Scientist: The target is an M67 family peptidase from Chloroflexota, possibly a single domain of it. Its sequence is: MRCLGCSDLDAMSVVFRLRKKHWQQMRADAAHKAPEEACGLVAGLEGTSTKVYAVENSLHSPVKFRMDAQQQVDAFLKIEKKGWELAAIYHSHPNGPETPSITDIAEAAYPDVIHLIWSGLNGEWQCRGFIIRQGAFVEIGLEVLDQE

The binder is an antibody Fv, and its starting sequences are: VH: EVQLQQSGPELVQPGASVKISCKTSGYILRSGRMHWVKQSHGKSLEWIGGILPRIEYESYKQSFKDKATLTVDKSSSTAYMELNSLTSEDSAVYYCATNRFRYWGQGTLVTVSA VL: DILLTQSPAILSVSPGERVSFSCRASQSVKDDLHWFQQRINGSPRLLIEYASTLASGIPSRFSGSGSGTDFTLTINSVESEDIADYYCQQSAGDPETFGSGTKLEIK

Co-folded model of the target and the binder:
Amino acid sequence: MRCLGCSDLDAMSVVFRLRKKHWQQMRADAAHKAPEEACGLVAGLEGTSTKVYAVENSLHSPVKFRMDAQQQVDAFLKIEKKGWELAAIYHSHPNGPETPSITDIAEAAYPDVIHLIWSGLNGEWQCRGFIIRQGAFVEIGLEVLDQE
Amino acid sequence: EVQLQQSGPELVQPGASVKISCKTSGYILRSGRMHWVKQSHGKSLEWIGGILPRIEYESYKQSFKDKATLTVDKSSSTAYMELNSLTSEDSAVYYCATNRFRYWGQGTLVTVSA
Amino acid sequence: DILLTQSPAILSVSPGERVSFSCRASQSVKDDLHWFQQRINGSPRLLIEYASTLASGIPSRFSGSGSGTDFTLTINSVESEDIADYYCQQSAGDPETFGSGTKLEIK
């Protein structure tokens, strides 16, 4: 689902750039944690990822996530000290859906941060990015950079 | 451009408390840690502590843990530092600063009468 | 706490001269070392971040180098407006700490 003209930035024009190693780190985390939901934070600068911080899902649940409070603080401090920003958060849906769940929308705590959803249908992991605001979501573009 | 506006100078008696404000142009809602720094006359800069406004996490240099209290008001984009039990050794200029100290307030002079 | 030692305490140079400021850390801070300028009656101003990255709006006569424990700030050709105190600062550990400072005087 898309929302034309929503937010300060047109969601159709928003592209988040992920370095290949960061994409692979999130995928590996999602696969390793399955069937539980994985979660974490993605630091970025100027629309491009700089580092992935995988954190424990304190609920240890296949259908819900809650980032461990201390690991979340530690990640925020590390991001701050590098002069980066929180660009995205991610979590996984090992058995779908490929979009934000009703729970994700209802419990979104980061309305101005990109939400990356990893879905693991048939052992095949895919990632889609969204902005989630007050009962709705809008998909944004993801570009995986093949940096050498 | 980010601007930090601190409250004006304070002249106080020993044993009193002061609360210094640092109003931002909305930085608190979108940024990392807000920092507070002490500079005694003719001396170097000393980090007091910082606060992560999004999760309201405070950290302090050990020597300031019982001296300073950091808070934020996200609705007004204002950070606060309260200094308690003031002595002449607390006389200094106090600064607020943004993440990575990229932007600084103008400083607040606190003078504790001897 | 990570101690930052700046030397010398005072540098006195003529306009147009090259000047270098030294900062030594008590343990490795990798490249998490930053430099600030403070003019009389002014707030600190960020000059260099992460050892060698020039901050926005800072003249190119300023540069930084070093890693680990030994760091240098250089002004290639000193101007009268550069009269100030200069501080290094580390963000590798908490508490974040500042150096003792070096005062630059113009003869």

With each chain numbered sequentially, where is the site?

Colleague: It spans a target helix carrying V73, F76, L77, E80 and K81, the adjoining G83 to L86, and a loop around Y110. All structures and changes in binding here are predictions, not measurements. Each candidate is compared with the reference, the best design so far.

Scientist: We begin with R to H at heavy-chain position 30 and L to F at heavy-chain position 52. R30 has no stable contact, while L52 rests on the target's L77. How would you characterise the effect?

Colleague: Favourable: predicted binding improves, and this becomes the reference. F52 lies against the target's F76 and E80, and H30 grazes its D112. The larger ring may cover the helix better, though neither mutation is tested alone.

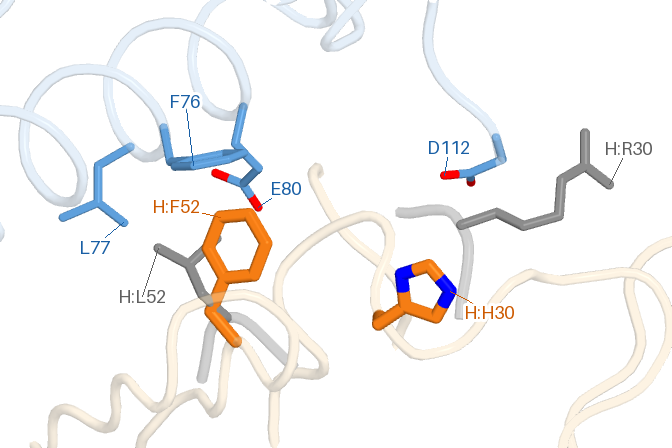
Heavy-chain L52F and R30H near target F76, L77, E80 and D112, with old side chains gray, new ones orange and target residues blue. Each close-up shows one of several predicted models, with close polar atoms joined by dashes; the description keeps to bonds found in a majority of the models.

Scientist: Next come Y to F at heavy-chain position 57 and R to Y at heavy-chain position 100. Y57 contacts the target's V73 and L77, and R100 its G83. I claim this binds about as well as the reference. True or false?

Colleague: False; it is predicted to bind far worse. The complex has no reliable model, so I can't say whether the missing hydroxyl or the exchange of a flexible cation for a ring matters more.

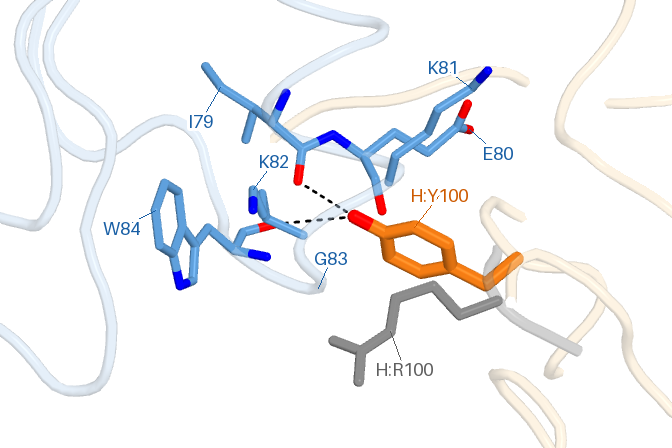
Heavy-chain R100Y with target residues I79 through W84.

Scientist: How is affinity changed by R to H at heavy-chain position 33 with N to H at heavy-chain position 99? Both original residues touch the target's E80, and R33 adds a salt bridge and a backbone hydrogen bond to it.

Colleague: Predicted affinity falls sharply, and the binder's placement becomes uncertain. Histidine is shorter than arginine and mostly neutral, so it probably cannot keep the salt bridge, but position 99 may contribute too.

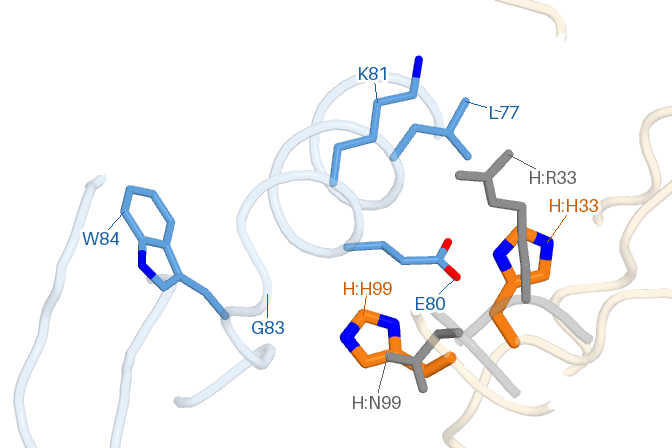
Heavy-chain R33H and N99H near target L77, E80, K81 and W84.

Scientist: Can R to S at heavy-chain position 33, with S to T at light-chain position 91, be regarded as beneficial? R33 pairs with the target's E80, and S91 only brushes its K81.

Colleague: No, the pair is predicted to be highly detrimental. No dependable binding geometry emerges. Serine has neither arginine's reach nor its charge, which seems a likelier cause than threonine's extra methyl group.

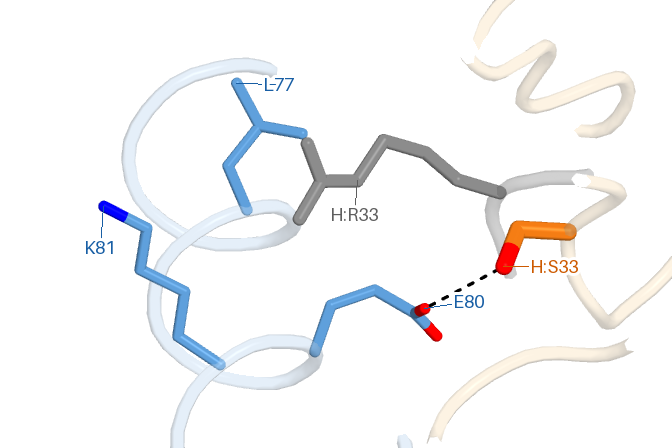
Heavy-chain R33S beside target L77, E80 and K81.

Scientist: Take R to Y at heavy-chain position 33, the partner of the target's E80, and Y to Q at light-chain position 50. Y50 leans on the target's K82 and hydrogen-bonds to the backbone from K81 to G83. True or false: this costs some binding.

Colleague: True, much of the predicted binding is lost. The new contacts can't be placed with confidence. A charge pair and a ring at the helix's end are removed together, and either could matter.

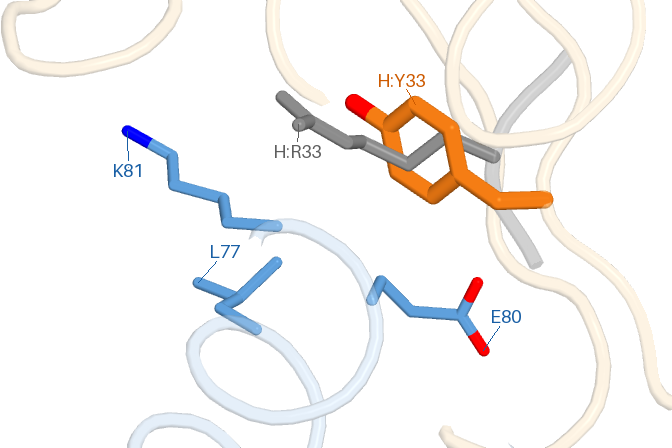
Heavy-chain R33Y beside target L77, E80 and K81.

Scientist: Now R to K at heavy-chain position 102 and D to E at light-chain position 32. The originals lightly touch the target's G83 and K82, respectively. Is this a poorer binder?

Colleague: Yes, far poorer in the prediction, with no trustworthy arrangement of the complex. Both mutations preserve charge, and such faint contacts don't explain so large a loss.

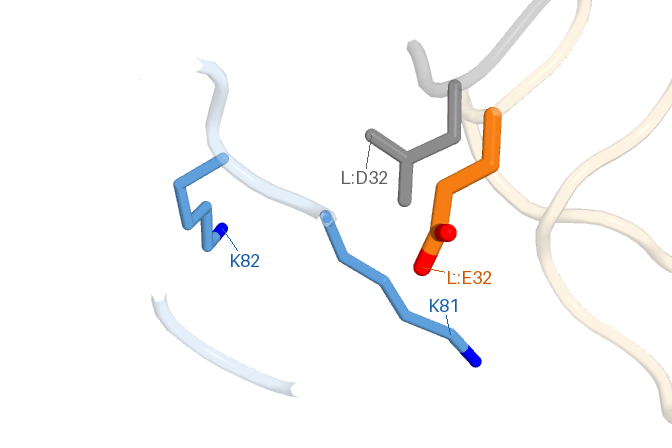
Light-chain D32E near target K81 and K82.

Scientist: Characterise R to L at heavy-chain position 33 together with F back to L at heavy-chain position 52. R33 has its salt bridge to the target's E80, and F52 touches F76 and E80.

Colleague: Unfavourable: predicted binding suffers badly. L33 still touches the target's E80 but cannot pair with its charge, and L52 keeps only F76. New contacts elsewhere, including heavy-chain I28 on target D112, apparently don't compensate for the lost salt bridge and smaller side chain.

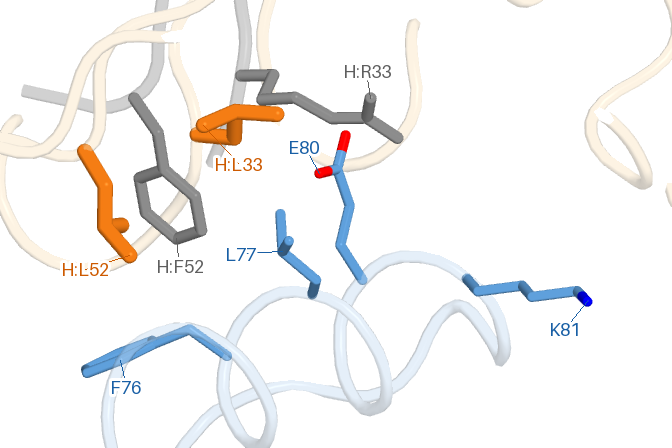
Heavy-chain R33L and F52L near target F76, L77, E80 and K81.

Scientist: Consider R to M at heavy-chain position 54. The arginine lies against the target's F76 and Y110 and forms a salt bridge with D112. My claim is that candidate and reference bind about equally.

Colleague: False; the candidate is predicted to bind far better and becomes the reference. M54 keeps the target's F76 and Y110 and also reaches L86 and I89. The binder shifts, bringing heavy-chain H30 against target Y110 and V113. I infer that this hydrophobic pocket suits a flexible, uncharged side chain enough to outweigh the salt bridge.

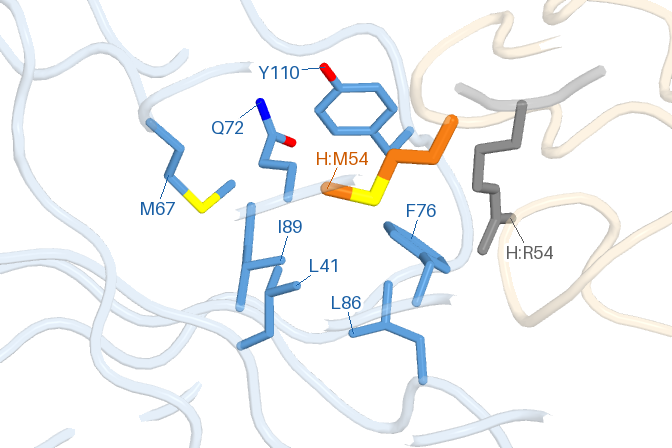
Heavy-chain R54M among target L41, M67, Q72, F76, L86, I89 and Y110.

Scientist: How does A to Q at light-chain position 92 change affinity? The alanine just grazes the target's K81.

Colleague: It probably leaves predicted affinity unchanged, so we keep the alanine. Q92 hydrogen-bonds to the target's K81, but a bond between flexible side chains may do little more than replace bonds to water.

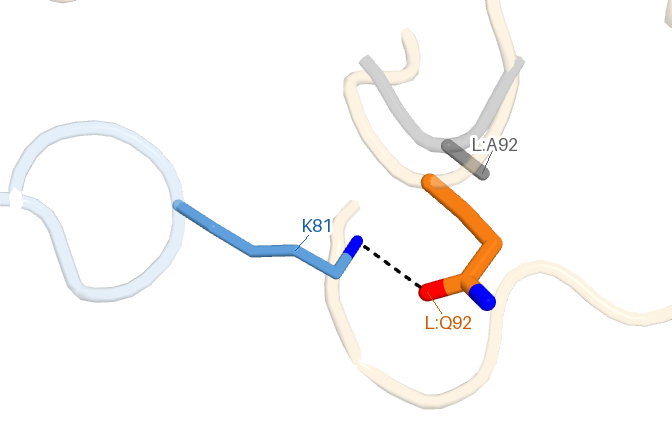
Light-chain A92Q beside target K81.

Scientist: Is H to P at heavy-chain position 30 beneficial? The histidine sits against the target's Y110 and V113.

Colleague: No, it is predicted to be very detrimental. P30 touches the same residues, and heavy-chain P53 even gains a backbone hydrogen bond to target Y110, so the contacts don't account for it. Proline may strain the binder's loop.

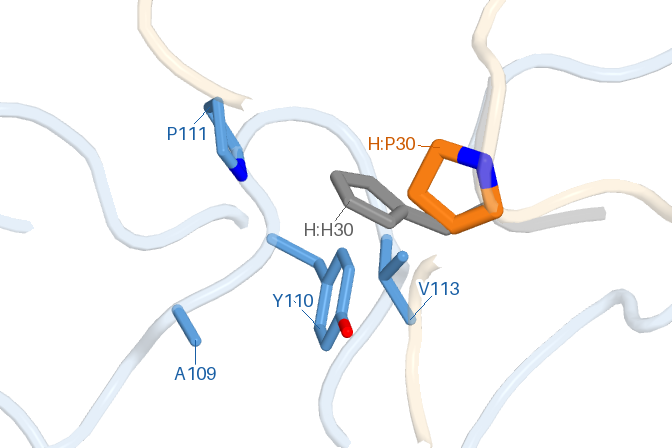
Heavy-chain H30P near target A109, Y110, P111 and V113.

Scientist: Here is R to K at heavy-chain position 102 on its own. R102 now hydrogen-bonds to the backbone of the target's G83. True or false: the mutation costs binding.

Colleague: True, predicted binding is lost. K102 makes no lasting contact. Heavy-chain R100 takes over the bond to G83, while light-chain Y50 loses its bond to the target's K81 backbone. Arginine's reach and hydrogen-bonding geometry seem to matter beyond its charge, which fits the earlier candidate containing this lysine.

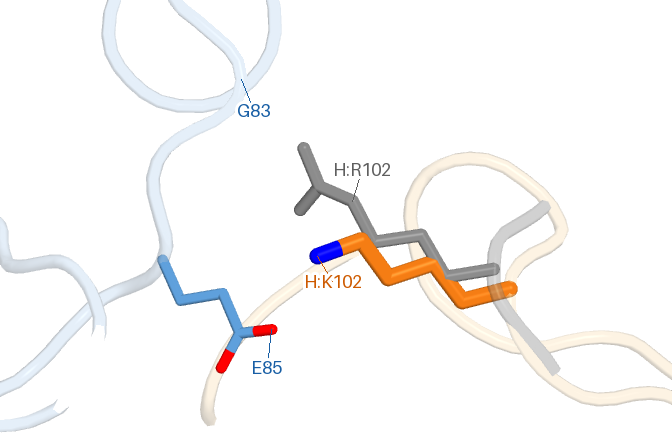
Heavy-chain R102K near target G83 and E85.

Scientist: What about R to H at heavy-chain position 33 with Y to F at heavy-chain position 57? R33 still pairs with the target's E80, and Y57 touches V73. Is that a poorer binder?

Colleague: Yes, a much poorer one by prediction, and its placement is unreliable. Losing the salt bridge is a plausible cause, but each mutation has already appeared in an unfavourable pair, so I can't separate them.

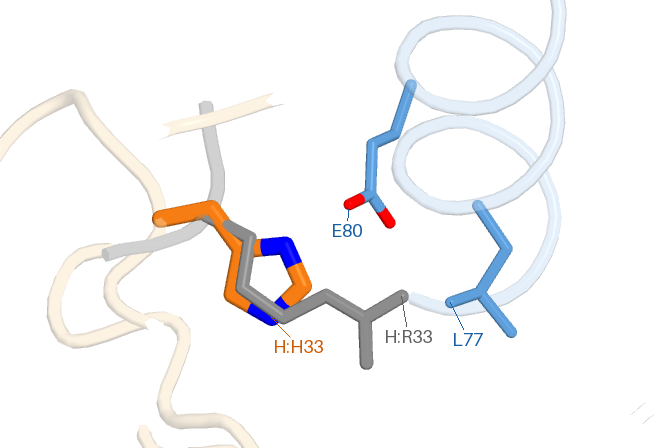
Heavy-chain R33H beside target L77 and E80.

Scientist: How would you characterise L to F at heavy-chain position 29 with D to Y at light-chain position 32? L29 has no stable target contact, and D32 now forms a salt bridge with the target's K81.

Colleague: Favourable: predicted binding improves, and both mutations enter the reference. Y32 lies against the target's K81, the backbone of light-chain S91 gains a hydrogen bond to that lysine, and heavy-chain F52 regains contact with target E80. The ring may suit lysine's long hydrocarbon stem. F29 makes no stable target contact, but it could help by shaping its loop.

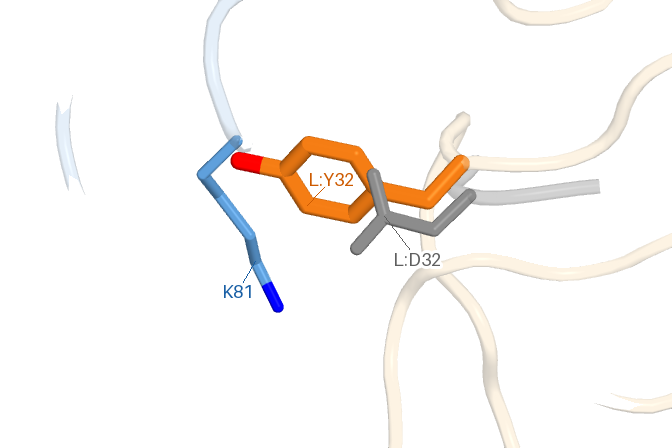
Light-chain D32Y beside target K81.

Scientist: Take R to G at heavy-chain position 33 and Y to R at light-chain position 50. R33 pairs with the target's E80, while Y50 rests on G83 and hydrogen-bonds to the K81 and G83 backbone. I claim binding stays about equal.

Colleague: False; predicted binding is far worse. G33 loses hold of the target, and R50 bonds to the target's K82 backbone instead. Light-chain Y32 gains contact with K82, but light-chain S91 loses its bond to K81. The missing salt bridge, and a positive charge added beside the target's lysines, could both hurt.

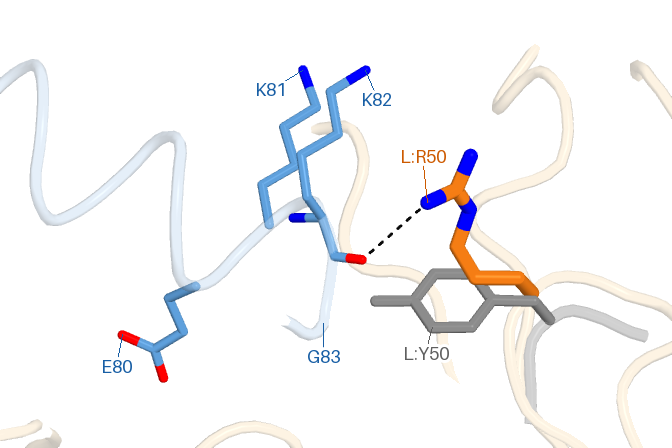
Light-chain Y50R near target E80, K81, K82 and G83.

Scientist: Which design is best overall?

Colleague: The one with heavy-chain L29F, R30H, L52F and R54M and light-chain D32Y. It is predicted to bind far better than the start, with a confidently modelled interface. Its sequences are: VH: EVQLQQSGPELVQPGASVKISCKTSGYIFHSGRMHWVKQSHGKSLEWIGGIFPMIEYESYKQSFKDKATLTVDKSSSTAYMELNSLTSEDSAVYYCATNRFRYWGQGTLVTVSA VL: DILLTQSPAILSVSPGERVSFSCRASQSVKDYLHWFQQRINGSPRLLIEYASTLASGIPSRFSGSGSGTDFTLTINSVESEDIADYYCQQSAGDPETFGSGTKLEIK

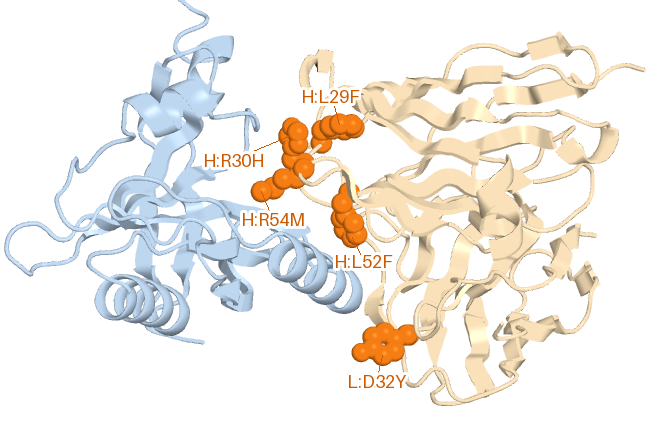
The final complex, with the target pale blue, the binder pale orange and side chains that differ from the start as orange spheres.

Scientist: So what does this target want from a binder?

Colleague: The predictions favor hydrophobic side chains on the target's F76, L86 and Y110 patch. Methionine at heavy-chain position 54 is the clearest single gain, with heavy-chain F52 covering the helix nearby and I55 and Y57 contacting target V73.

They also favor heavy-chain R33 opposite the target's E80. Every candidate replacing it fares far worse, although each carries a second mutation. At the helix's end, they favor light-chain Y32 against target K81, with light-chain Y50 and heavy-chain R102 hydrogen-bonding to the target's backbone, though the tyrosines are only tested in pairs of mutations.

They argue against proline in place of heavy-chain H30, lysine at heavy-chain position 102, and a charged arginine in the hydrophobic pocket. An extra hydrogen bond to the target's K81 from light-chain position 92 brings no predicted gain.